Client: The target is translation initiation factor IF-1: MPDPPIETSGIIREARSKRVYLVELMNGKSIVGHLPGRLADLACSLAPGVRVCLEMTPFDFEKGRIAGIAKHPDEQ

The starting binder is this nanobody: QVQLVESGGGLVQPRGSLRLSCAASGFTVSNYLMSWYRQAPGKEREMVSTILWDDSNINYSDSVKGRFTISRDNAKNTVYLHMNSLKPEDTAVYYCNALIWRGRPWGQGTQVTVSS

Consultant: Every structure and outcome here is a computed prediction, with no measurement to confirm it.

Client: Numbering each chain sequentially, the first round gives the binder arginine in place of Thr28 and glutamine in place of Trp101. What happens?

Consultant: The predicted effect is negative. Thr28 in CDR1 has no stable target contact, whereas Trp101 in CDR3 rests against the target's Cys53 and Pro73. Losing that ring may be the cost, but the variant cannot be placed reliably and either swap could be responsible.

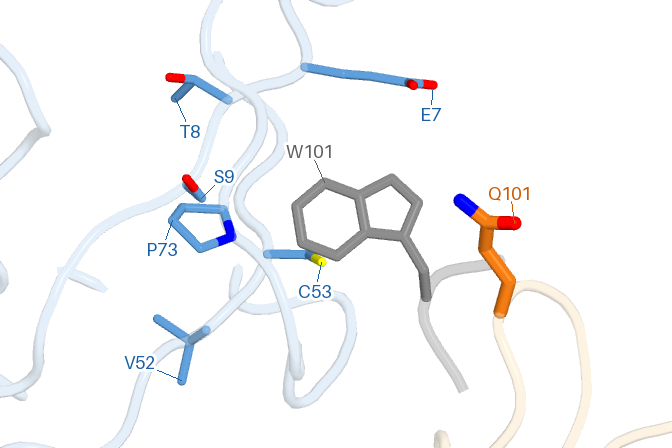
Glutamine in place of Trp101 near target Cys53 and Pro73, with the old side chain gray, the new one orange and target residues blue. Throughout, dashed lines are the polar contacts of just the one model drawn; only those that persist from model to model count as bonds in the text.

Client: What about arginine in place of Asn31 and asparagine in place of Arg104?

Consultant: The modelled interaction gets weaker, with no dependable binding arrangement. Binder Asn31 hydrogen-bonds to the backbone of target Lys71 and His72, while binder Arg104 forms a salt bridge with target Asp41. Both swaps probably disturb these polar links, so the starting design remains the current lead.

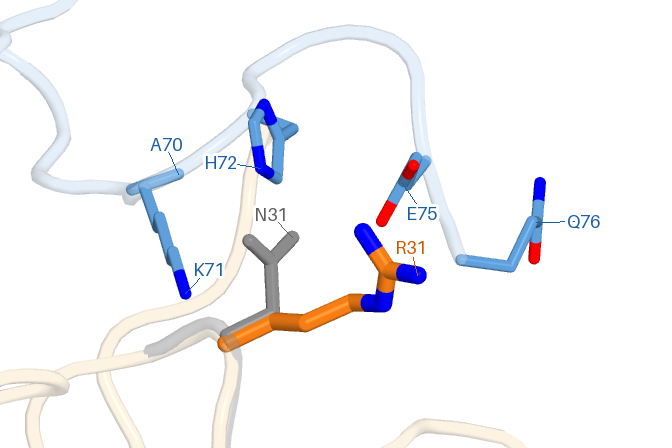
Arginine in place of Asn31, overlaid on the earlier pose beside target Lys71 and His72.

Client: And serine in place of Tyr32?

Consultant: This design is predicted to bind far more tightly and becomes the current lead. The CDR1 tyrosine touches target Ala70 and bonds to the backbone of Glu75, whereas serine makes no lasting contact. However, binder Ile100 and Trp101 gain backbone-to-backbone hydrogen bonds with target Ile69. Removing the bulky ring may let CDR3 settle along that strand.

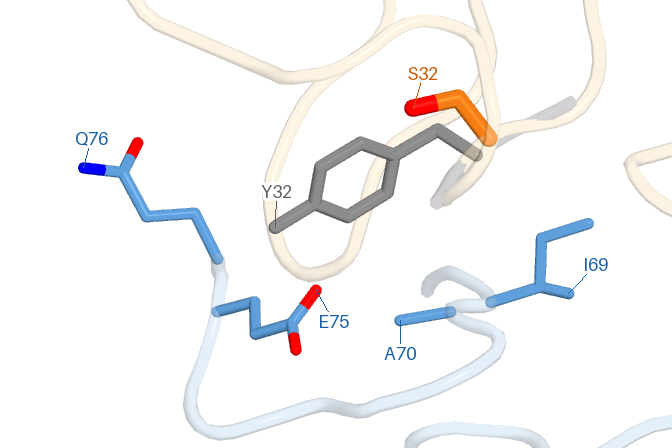
Serine in place of Tyr32, with target Ile69, Ala70 and Glu75.

Client: How does arginine in place of Trp101 fare?

Consultant: The predicted effect is strongly negative. In the current lead, this tryptophan covers a broad target patch including Ser9, Val52, Cys53, Ile69 and Pro73. A flexible, charged side chain apparently cannot replace the flat ring in this setting, though its own contacts are uncertain.

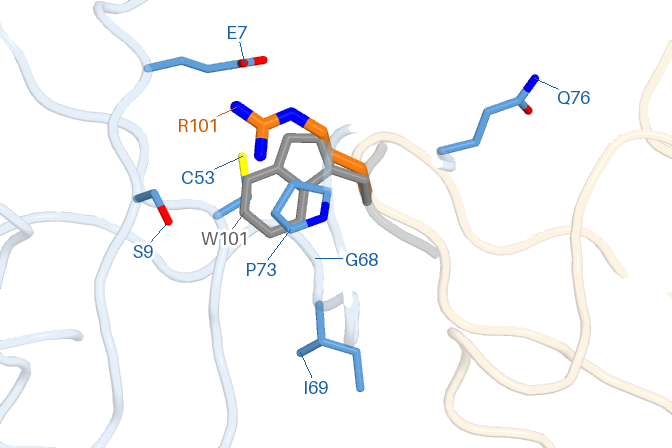
Arginine in place of Trp101, overlaid on the earlier pose near target Cys53, Ile69 and Pro73.

Client: Next comes valine in place of Phe27, with tyrosine in place of Leu99.

Consultant: The modelled interaction gets much weaker. Binder Phe27 has no regular partner, but Leu99 in CDR3 nestles among target Leu39, Leu42, Gly68 and Ile69. Tyrosine may be too large and polar for that greasy patch, although there is no trustworthy complex and neither swap is isolated.

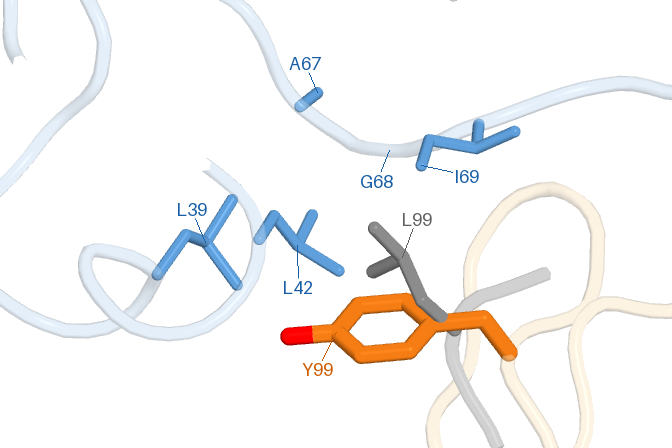
Tyrosine in place of Leu99, with target Leu39, Leu42 and Ile69.

Client: What does aspartate in place of Trp53 do?

Consultant: The variant is predicted to bind more weakly. The CDR2 tryptophan lies against target Val50, Ile69, Ala70 and Lys71, while aspartate only grazes His72. Binder Leu52 picks up target Val50, but binder Asn31 loses its hydrogen bonds to Lys71 and His72. The ring seems both to cover nonpolar surface and to support CDR1's grip.

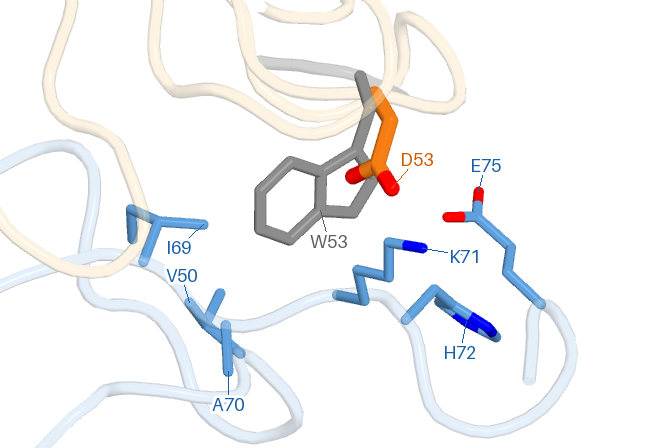
Aspartate in place of Trp53, with target Val50, Ile69, Lys71 and His72.

Client: And asparagine in place of Ser30, together with arginine in place of Trp101?

Consultant: The predicted effect is strongly positive, and both swaps join Ser32 in the current lead. Arg101 covers less of the target than tryptophan but keeps Cys53, Ala70 and the backbone bond to Ile69. Binder Phe27 now touches target Gln76 and binder Thr28 bonds to its backbone, while binder Asn31 loses its backbone-to-backbone bond with target Lys71.

Since Arg101 alone is unfavorable, Asn30 makes the difference in this pairing. Its own contacts do not explain why: like serine, it only brushes target Lys71. An indirect effect on CDR1's shape is possible.

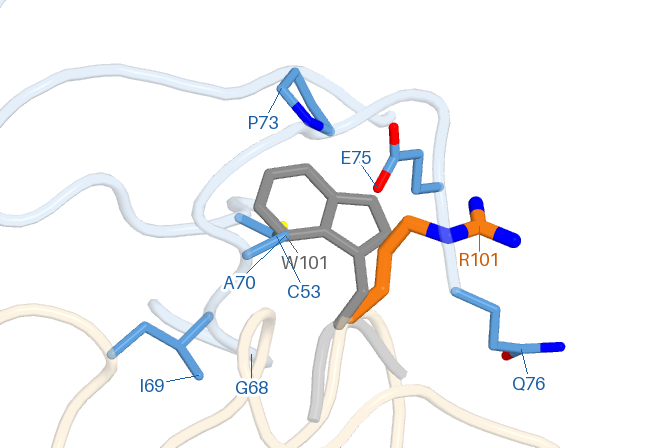
Arginine in place of Trp101, with target Cys53, Ile69, Ala70 and Gln76.

Client: What follows from glutamate in place of Leu33 and serine in place of Thr50?

Consultant: A much weaker modelled interaction, with no clear placement. Binder Leu33 sits against target Leu42, Ser45 and Ile69, and binder Thr50 hydrogen-bonds to that Ser45. Serine keeps a hydroxyl, so putting a charge among hydrophobic residues is the likelier problem, though the swaps are not separated.

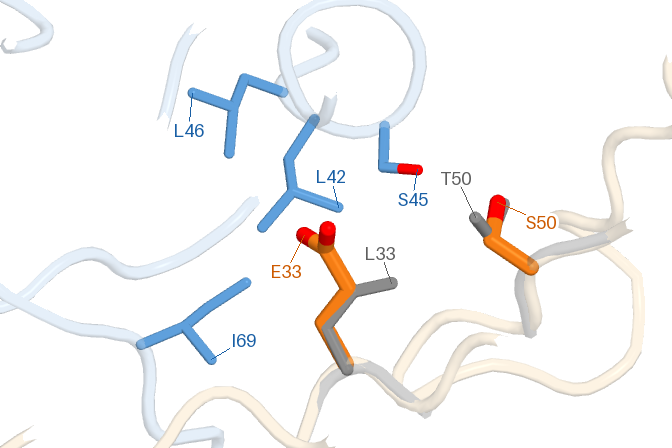
Glutamate in place of Leu33 and serine in place of Thr50, overlaid on the earlier pose near target Leu42, Ser45 and Ile69.

Client: How about threonine in place of Arg104?

Consultant: That nanobody is predicted to bind far more weakly. The CDR3 arginine bonds to the backbone of target Arg38, pairs with Asp41 and leans on Leu42. The new geometry is uncertain, but short, neutral threonine presumably lacks the reach and charge for this helical stretch. The earlier asparagine here fits that reading.

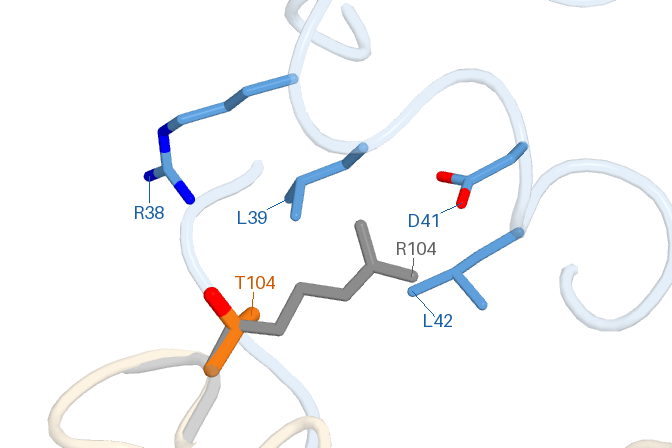
Threonine in place of Arg104, overlaid on the earlier pose beside target Arg38, Asp41 and Leu42.

Client: And arginine in place of Asn31, by itself?

Consultant: Its predicted effect is strongly negative. In the current lead, Asn31 touches target Ala70 and Lys71 and bonds to the backbone of Lys71, His72 and Glu75. A compact amide suits such close bonding, and arginine probably overshoots it, though no convincing complex emerges to show this.

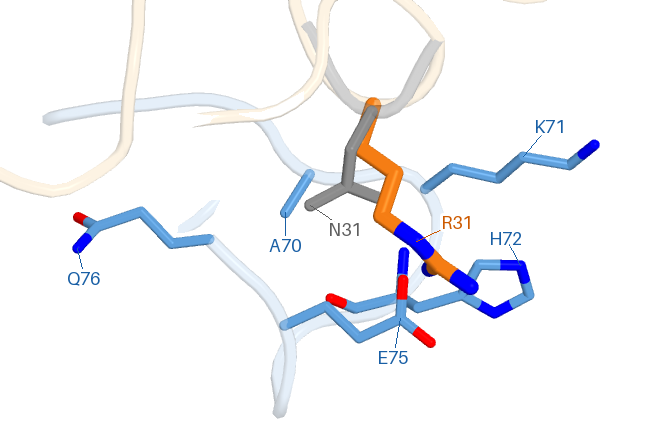
Arginine in place of Asn31, overlaid on the earlier pose near target Lys71, His72 and Glu75.

Client: This round has valine in place of Asn31 and proline in place of Ser32.

Consultant: The modelled interaction weakens sharply, leaving the binder's position unclear. Valine's side chain cannot reproduce asparagine's hydrogen bonds. Binder Ser32 hardly reaches target Ile69, but proline restricts the backbone and could distort CDR1. Either swap might account for the loss.

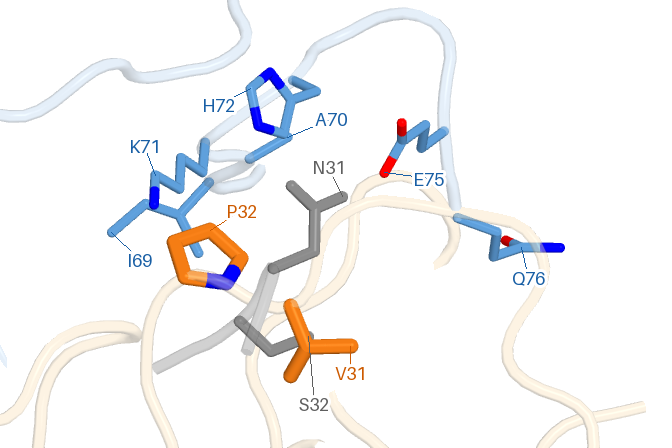
Valine in place of Asn31 and proline in place of Ser32, overlaid on the earlier pose near target Ile69, Lys71 and His72.

Client: What about tyrosine in place of Arg102 and histidine in place of Gly103?

Consultant: The predicted effect is negative. Binder Arg102 forms a salt bridge with target Glu7. Tyrosine instead lies against Glu7, Cys53 and Ala67 and bonds to the backbone of Leu54. The glycine skims target Ala67, while histidine finds no steady partner.

Binder Asn30, Asn59 and Arg101 gain hydrogen bonds, but Phe27 and Thr28 let go of target Gln76. The new contacts apparently fail to repay the lost charge pair and the hold on the target's tail.

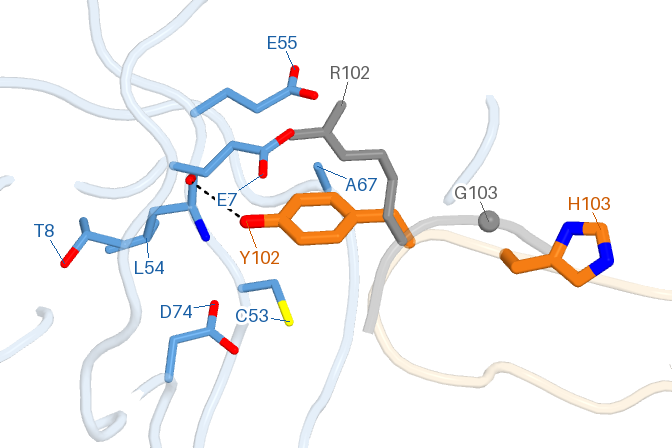
Tyrosine in place of Arg102 and histidine in place of Gly103, with target Glu7, Cys53, Leu54 and Ala67.

Client: How does arginine in place of Leu99 turn out?

Consultant: It is predicted to bind much more weakly, with no settled arrangement. The leucine sits between the target's helical Leu39 and Leu42 and its strand residues Gly68 and Ile69. Arginine would bring bulk and charge into this nonpolar spot, a likely mismatch resembling the earlier tyrosine.

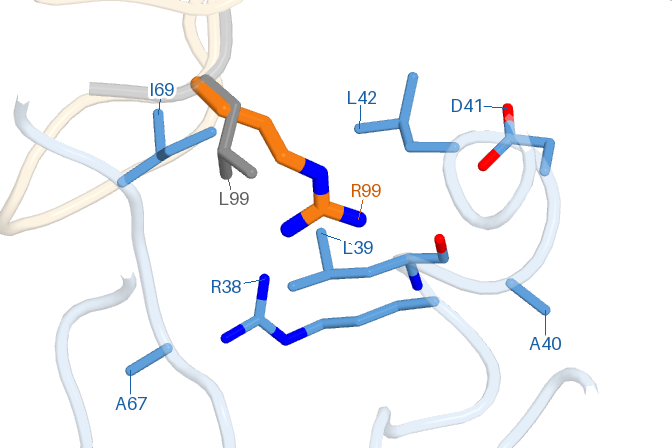
Arginine in place of Leu99, overlaid on the earlier pose among target Leu39, Leu42 and Ile69.

Client: And arginine in place of Thr50?

Consultant: The modelled interaction gets far weaker. This small CDR2 residue offers its hydroxyl to target Ser45 at close range. Arginine's contacts cannot be read with confidence, but its length plausibly crowds the helix.

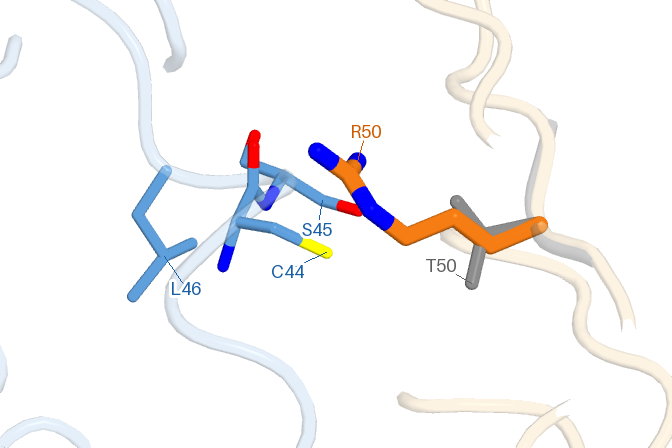
Arginine in place of Thr50, overlaid on the earlier pose beside target Cys44, Ser45 and Leu46.

Client: What happens with glutamine in place of Leu33 and valine in place of Leu99?

Consultant: The pair has a large negative predicted effect and yields no reliable complex. Both binder leucines press on target Leu42 and Ile69. Glutamine adds polarity and valine shortens the reach, so either could loosen this shared hydrophobic core.

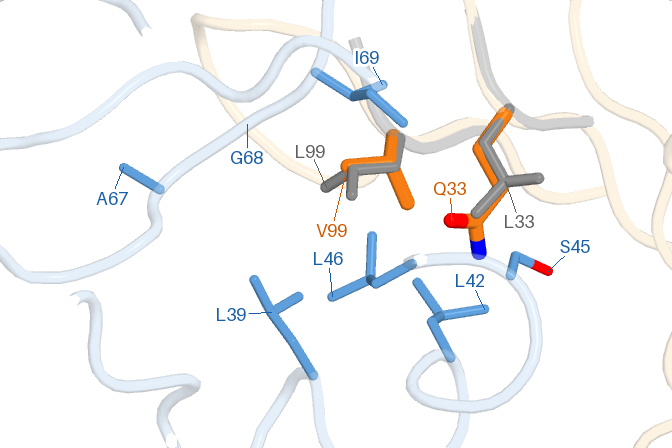
Glutamine in place of Leu33 and valine in place of Leu99, overlaid on the earlier pose near target Leu39, Leu42 and Ile69.

Client: And alanine in place of Asn31, with phenylalanine in place of Leu33?

Consultant: Binding is predicted to be much weaker, and the new contacts are uncertain. Alanine lacks the amide that suits the backbone around target His72. Phenylalanine stays hydrophobic but may be too bulky beside target Leu42 and Ile69. Their separate contributions are unknown.

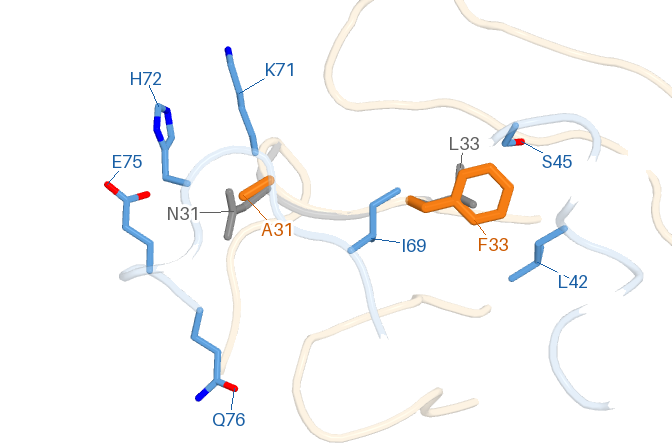
Alanine in place of Asn31 and phenylalanine in place of Leu33, overlaid on the earlier pose near target Leu42, Ile69 and His72.

Client: What if phenylalanine in place of Leu33 comes with tyrosine in place of Asn57?

Consultant: Again the modelled interaction gets far weaker, without a credible placement. Asn57 in CDR2 bonds to the backbone of target Ser45, which binder Leu33 also touches. Phenylalanine's presence in both of these unfavorable pairs suggests crowding, but it never appears alone, and tyrosine could also disrupt the fit.

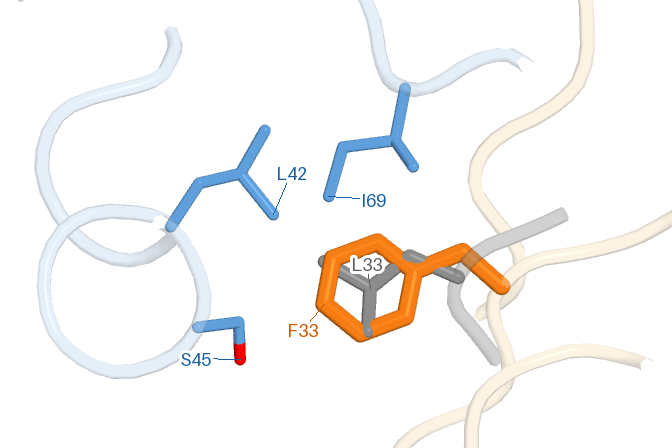
Phenylalanine in place of Leu33, with target Leu42, Ser45 and Ile69.

Client: Which design comes out best overall?

Consultant: The one with asparagine in place of Ser30, serine in place of Tyr32 and arginine in place of Trp101. It has a confidently modelled interface and is predicted to bind far more tightly than the start: QVQLVESGGGLVQPRGSLRLSCAASGFTVNNSLMSWYRQAPGKEREMVSTILWDDSNINYSDSVKGRFTISRDNAKNTVYLHMNSLKPEDTAVYYCNALIRRGRPWGQGTQVTVSS

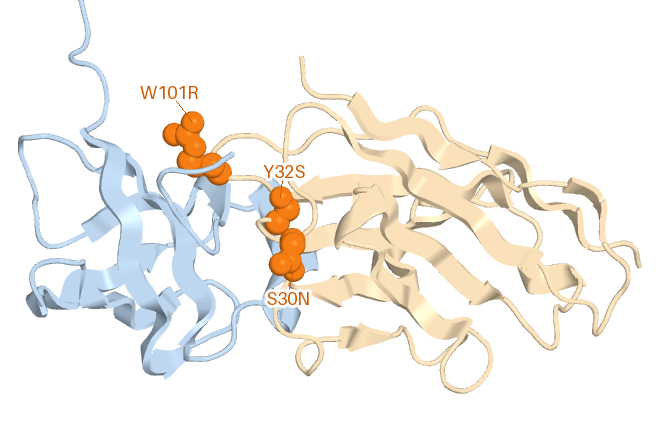
The whole final complex, with the target pale blue, the binder pale orange and side chains that differ from the start as orange spheres.

Client: So what does this target want from a binder?

Consultant: The predictions favor a hydrophobic center, with binder leucines at 33 and 99 against target Leu42 and Ile69, and tryptophan at 53 over target Val50. A small serine at 32 appears to let binder residues 100 and 101 pair with the backbone of target Ile69.

Around that center, they favor compact polar side chains: binder Asn31 for the loop beginning around target Lys71, and binder Thr50, perhaps with Asn57, for target Ser45. Binder arginines at 102 and 104 complement target Glu7 and Asp41. Arginine at 101 is favored only alongside Asn30, a combination in which CDR1 also holds target Gln76.

They argue against charge or extra bulk at the binder's central leucines, long side chains at 31 or 50, a small acid at 53, and giving up either salt bridge, even when new contacts appear in return.